Q: The target is an Activator of Hsp90 ATPase 1 family protein from Methylovorus: MSTATLSCIISIVIQRPWQEVYRFASQPENLSAWATGLGRGIRRVEDDWVADGPEGPIRICFCKANDHGVLDHWVYPDDDNEIYIPMRVIANGNAAELMFTLFRQPGTSDEQFAEDEAWVLRDLANLKSLLEAHAA

The starting antibody Fv, numbered sequentially along each chain, is: VH: EVQLVQSGAEVKKPGSSVKVSCKASGGNFSEALISWVRQAPGQGLEWMGVIYVLYDHANYAQKFQGRVTITADESTSTAYMELSSLRSEDTAVYYCARLAIGSVGGPLEYWGQGTLVTVSS VL: NFMLTQPHSVSESPGKTVTISCTRSSGRIYAKLVQWYQQRPGSAPTTVIYEGKKRPSGVPDRFSGSIDSSSNSASLTISGLKTEDEADYYCQSFDFQLLNKVFGGGTKLTVL

A: All structures and binding effects discussed here are computed predictions, not laboratory measurements.

Q: Light L33, in CDR-L1, only grazes target R122. Rate light L33F: helps, hurts, or neutral?

A: Helps, by prediction, and this mutant becomes the template. The ring rests against target A118, L121 and R122, probably covering helix surface that leucine cannot reach. That seems to outweigh losing the salt bridge from light E51 to target R122 and the contact of heavy H57 with target A136.

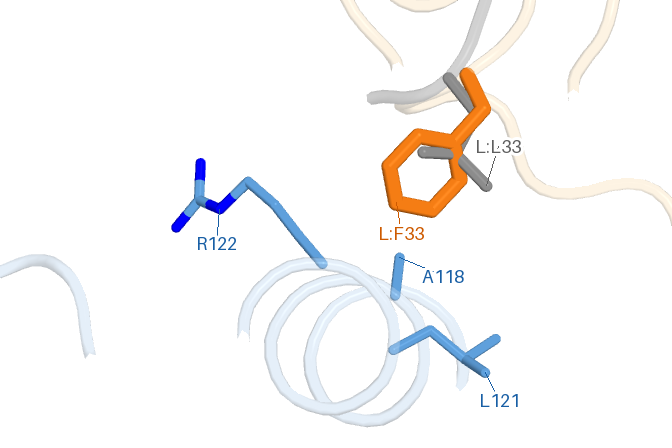
Light L33F beside target A118, L121 and R122, with the old side chain gray, the new one orange and target residues blue. Here and below, any dashes link polar atoms that lie close in one sampled model; the text counts only contacts that most of the models share.

Q: Heavy S103, in CDR-H3, brushes target R122 and N126, while light Q97, in CDR-L3, makes a backbone hydrogen bond with target K128. Rate heavy S103G/light Q97L as positive, negative, or null for affinity.

A: Negative, most likely, with a large predicted loss. The glycine hardly reaches target N126, the leucine lacks the bond to K128, and heavy Y55 leaves target A133. The missing bond or a floppier CDR-H3 could be responsible, but the two changes cannot be separated.

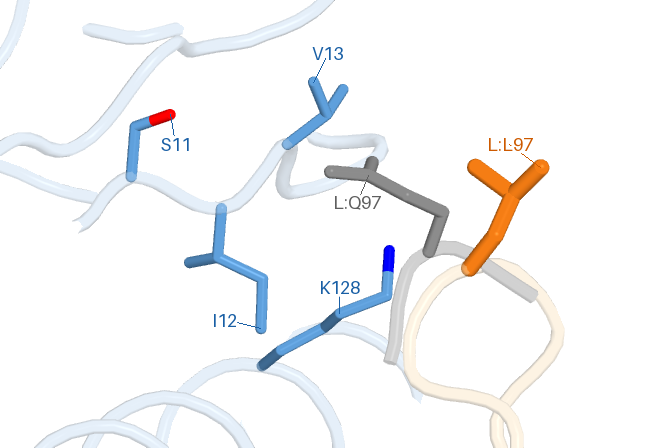
Light Q97L beside target S11, I12, V13 and K128.

Q: Light K32, in CDR-L1, forms a salt bridge with target E115 and lies against A118 and W119, close to the like-charged R122. Does light K32V leave affinity intact?

A: Yes, predicted affinity is about the same, so the template keeps lysine. Valine contacts target A118 and R122, and light E51 regains its salt bridge to R122. Relief from repulsion may offset the lost pairing with target E115.

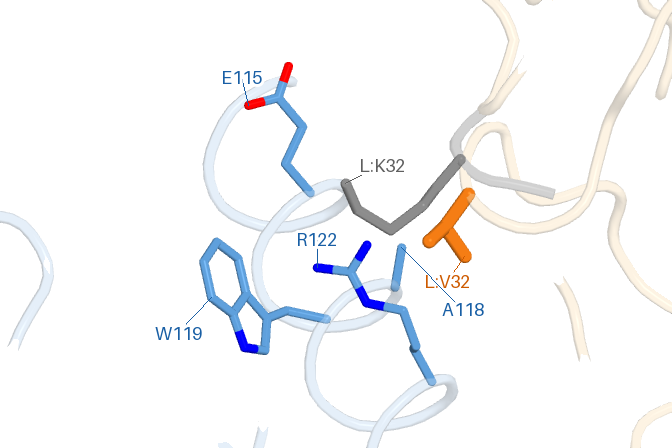
Light K32V beside target E115, A118, W119 and R122.

Q: Light Y30, also in CDR-L1, rests on target E117, A118 and L121. How's binding affected by light Y30E?

A: Negatively, and the predicted drop is steep. No reliable pose emerges, so the new contacts are unknown. Plausibly, the change strips a ring from a nonpolar patch while placing a negative charge beside target E117.

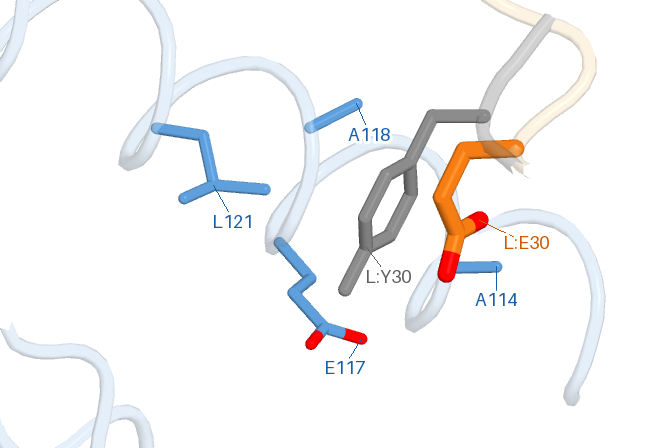
Light Y30E with target A114, E117, A118 and L121.

Q: Heavy V104, in CDR-H3, skims target A125, N126 and S129. Classify the effect of heavy V104F on binding as increased, decreased, or unchanged.

A: Essentially unchanged, as modelled, and valine stays. Phenylalanine sits more fully against all three residues, but heavy Y52 loses target S129, so one contact may simply replace another.

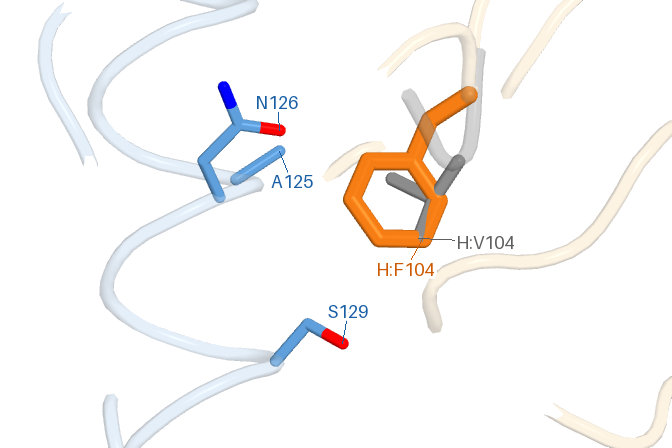
Heavy V104F beside target A125, N126 and S129.

Q: Light L99, in CDR-L3, nestles against target A125, K128 and S129. Can light L99F be regarded as beneficial for engaging the target?

A: No, it is predicted to be strongly detrimental. The ring meets the same three residues, while light Q97 loses its backbone hydrogen bond to target K128. A bulky, flat side chain may fit this stretch of helix less well than leucine.

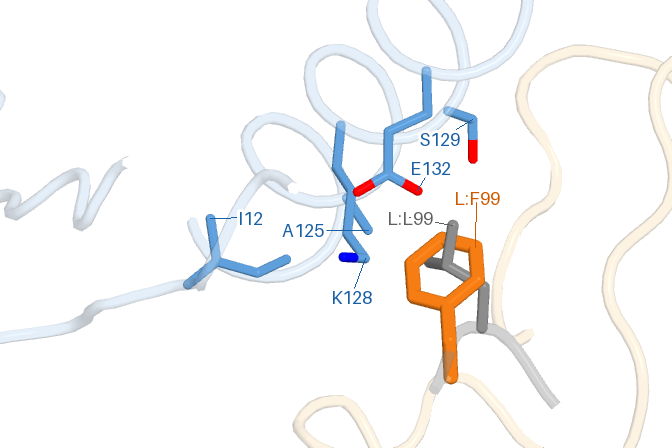
Light L99F beside target I12, A125, K128, S129 and E132.

Q: Heavy H57, in CDR-H2, touches target A133, and light F33 covers target A118, L121 and R122. Rate heavy H57F/light F33E: helps, hurts, or neutral?

A: Hurts, according to the prediction. Heavy F57 contacts target E132 and A133, and light E33 and E51 both form salt bridges with target R122. However, the packing at light 33 disappears, as does the bond from light Q97 to target K128. Charge pairing may be a poor substitute for nonpolar cover, though neither change is isolated.

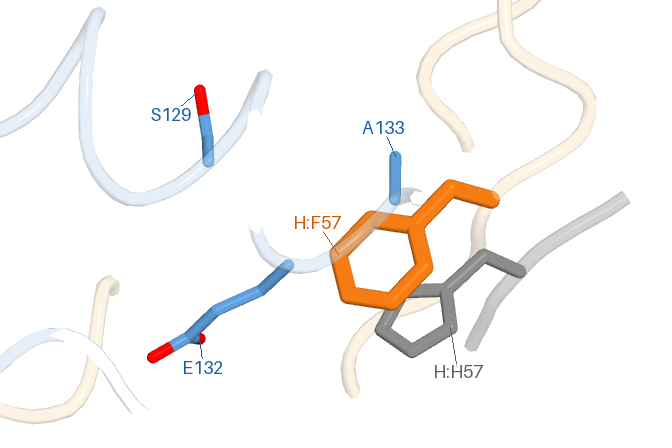
Heavy H57F beside target S129, E132 and A133.

Q: In CDR-L3, light F96 lies on target L121 and A125, and light L99 on target A125, K128 and S129. Rate light F96L/L99H as positive, negative, or null for affinity.

A: Negative, most likely, and by a wide computed margin. The pose is too uncertain to read. Shrinking one hydrophobic side chain and making its neighbor polar may undermine a shared patch around target A125, but either change could dominate.

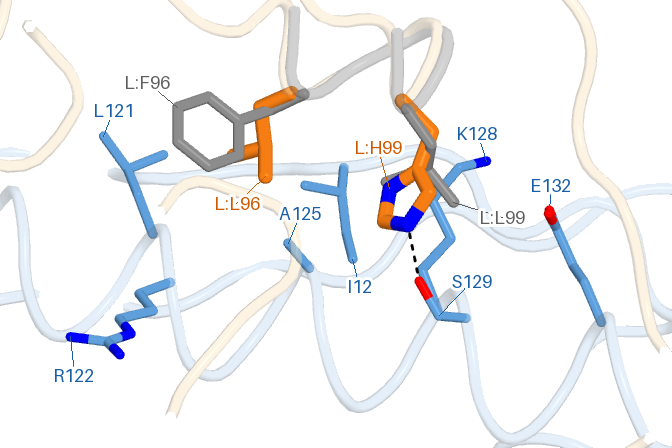
Light F96L/L99H with target residues including L121, A125, K128 and S129.

Q: Heavy Y52, in CDR-H2, leans on target S129, while heavy G105, in CDR-H3, has no consistent contact. Does heavy Y52N/G105T leave affinity intact?

A: No, predicted affinity actually increases, and both changes join the template. The asparagine only grazes target A133, the threonine brushes target R122 and A125, and heavy V104 now settles on target S129. These modest contacts do not clearly explain the gain or show which change earns it.

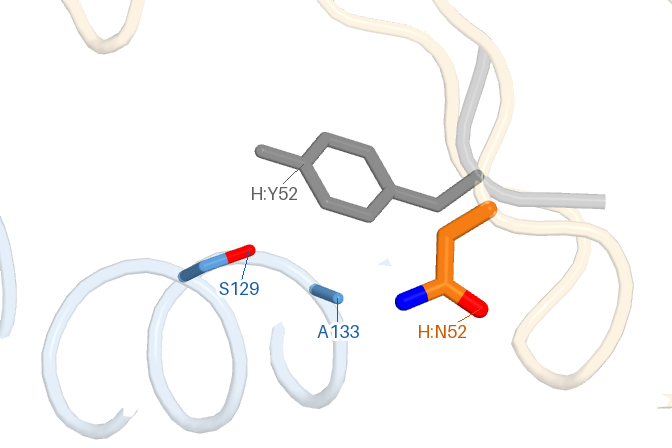
Heavy Y52N beside target S129 and A133.

Q: Heavy H57 still sits against target A133. How's binding affected by heavy H57A?

A: Positively, in the prediction, making this the new template. Alanine itself scarcely meets target L130, A133 and H134, but its neighbors engage. Heavy A58 forms a backbone-to-backbone hydrogen bond with target H134, and heavy N59 bonds to the backbone of target S129. Heavy Y55 trades target A133 and H134 for A33. A small side chain probably lets CDR-H2 approach the target's C-terminal tail more closely.

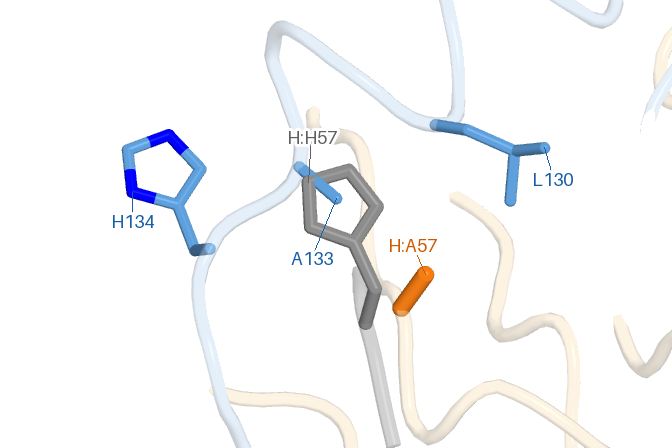
Heavy H57A near target L130, A133 and H134, with the old binder laid onto the new pose.

Q: In this template, light L99 still contacts target A125, K128 and S129. Classify the effect of light L99Y on binding as increased, decreased, or unchanged.

A: Decreased, and sharply, as modelled. Tyrosine keeps those contacts and hydrogen-bonds to target S129, while light Q97 picks up target S11, I12 and V13. Yet heavy I101, S103 and V104 lose their respective contacts with target R122, N126 and A125. As with phenylalanine, the ring seems too bulky, here perhaps easing CDR-H3 off the helix.

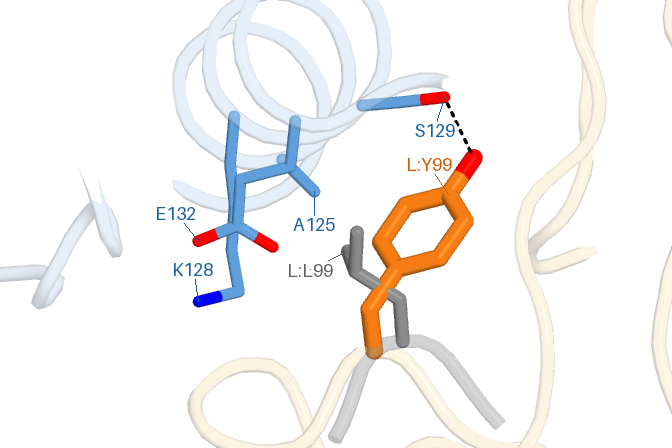
Light L99Y beside target A125, K128, S129 and E132.

Q: Heavy N59, in CDR-H2, hydrogen-bonds to both the backbone and side chain of target S129, and light F96 touches target L121 and A125. Can heavy N59H/light F96Y be regarded as beneficial?

A: No, it is expected to be detrimental. Histidine finds no stable contact, tyrosine keeps only target L121, and heavy A58 and Y60 let go of target H134. The loss of the CDR-H2 hydrogen bonds is a plausible cause, though this pair alone cannot establish that.

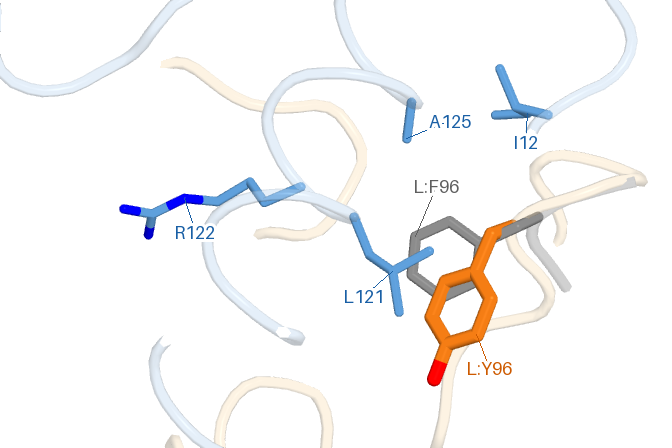
Light F96Y, in the double mutant, beside target I12, L121, R122 and A125.

Q: Light F33 spans target A118, L121 and R122. Rate light F33M: helps, hurts, or neutral?

A: Neutral, by prediction, so phenylalanine stays. Methionine holds target A118 and R122 but not L121, and light E51 pairs with target R122 again. A long nonpolar side chain can apparently stand in for the ring.

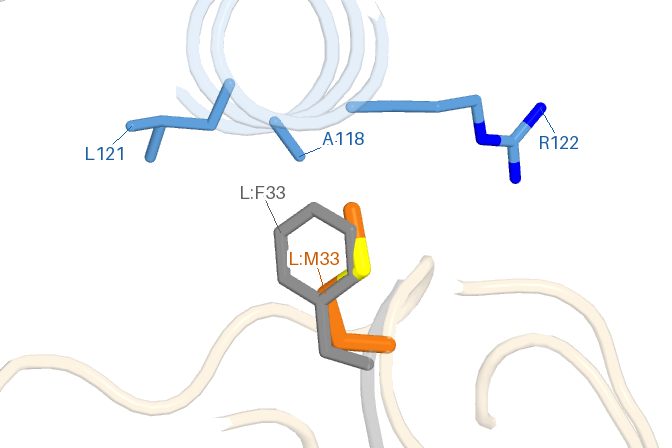
Light F33M beside target A118, L121 and R122.

Q: Light F96 rests on target L121 and A125. Rate light F96Y alone as positive, negative, or null for affinity.

A: Null, most likely, with little computed difference, and the template stands. Tyrosine keeps target L121 and loses A125, while light Q97 gains contact with target I12 and a bond to the V13 backbone. Keeping a ring seems sufficient, which points to heavy N59H as the likelier liability in the earlier pair.

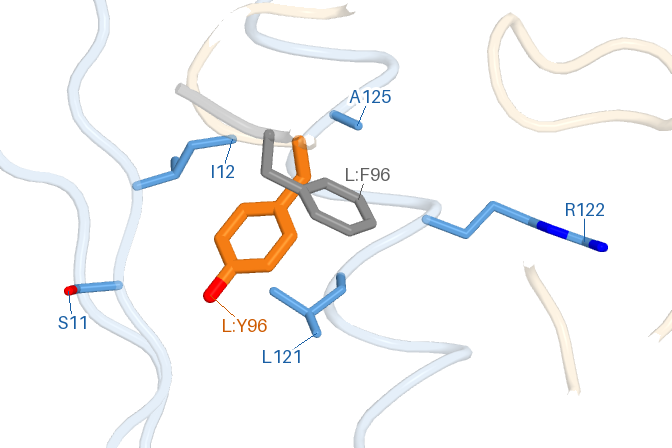
Light F96Y beside target S11, I12, L121, R122 and A125.

Q: Which design ranks highest overall?

A: The one carrying light L33F and heavy Y52N/H57A/G105T. It is predicted to bind far better than the start, with a confidently modelled interface. Its sequence is: VH: EVQLVQSGAEVKKPGSSVKVSCKASGGNFSEALISWVRQAPGQGLEWMGVINVLYDAANYAQKFQGRVTITADESTSTAYMELSSLRSEDTAVYYCARLAIGSVTGPLEYWGQGTLVTVSS VL: NFMLTQPHSVSESPGKTVTISCTRSSGRIYAKFVQWYQQRPGSAPTTVIYEGKKRPSGVPDRFSGSIDSSSNSASLTISGLKTEDEADYYCQSFDFQLLNKVFGGGTKLTVL

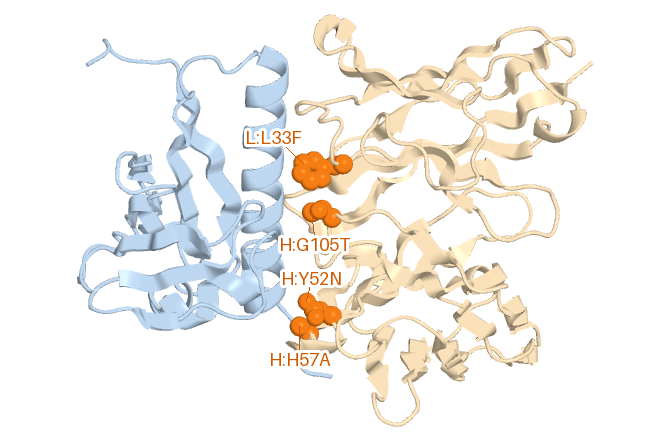
The whole final complex, with the target pale blue, the binder pale orange and side chains that differ from the start as orange spheres.

Q: What does this target want from a binder?

A: The predictions favor nonpolar cover along the target helix from E117 to S129. That means tyrosine at light 30, phenylalanine or methionine at light 33, phenylalanine or tyrosine at light 96, and leucine at light 99. Light 32 tolerates valine, and heavy 104 tolerates phenylalanine.

Toward the target's tail, they favor a small residue at heavy 57, with heavy N59 bonding to target S129 and the heavy A58 backbone to target H134. Heavy N52 and T105 are supported only as a pair.

They disfavor glutamate at light 30, aromatic bulk at light 99 and probably histidine at heavy 59. Glutamate at light 33, leucine at light 97 and glycine at heavy 103 are suspect too, though seen only alongside other changes. An added salt bridge or hydrogen bond does not ensure better predicted binding when packing on the helix is lost.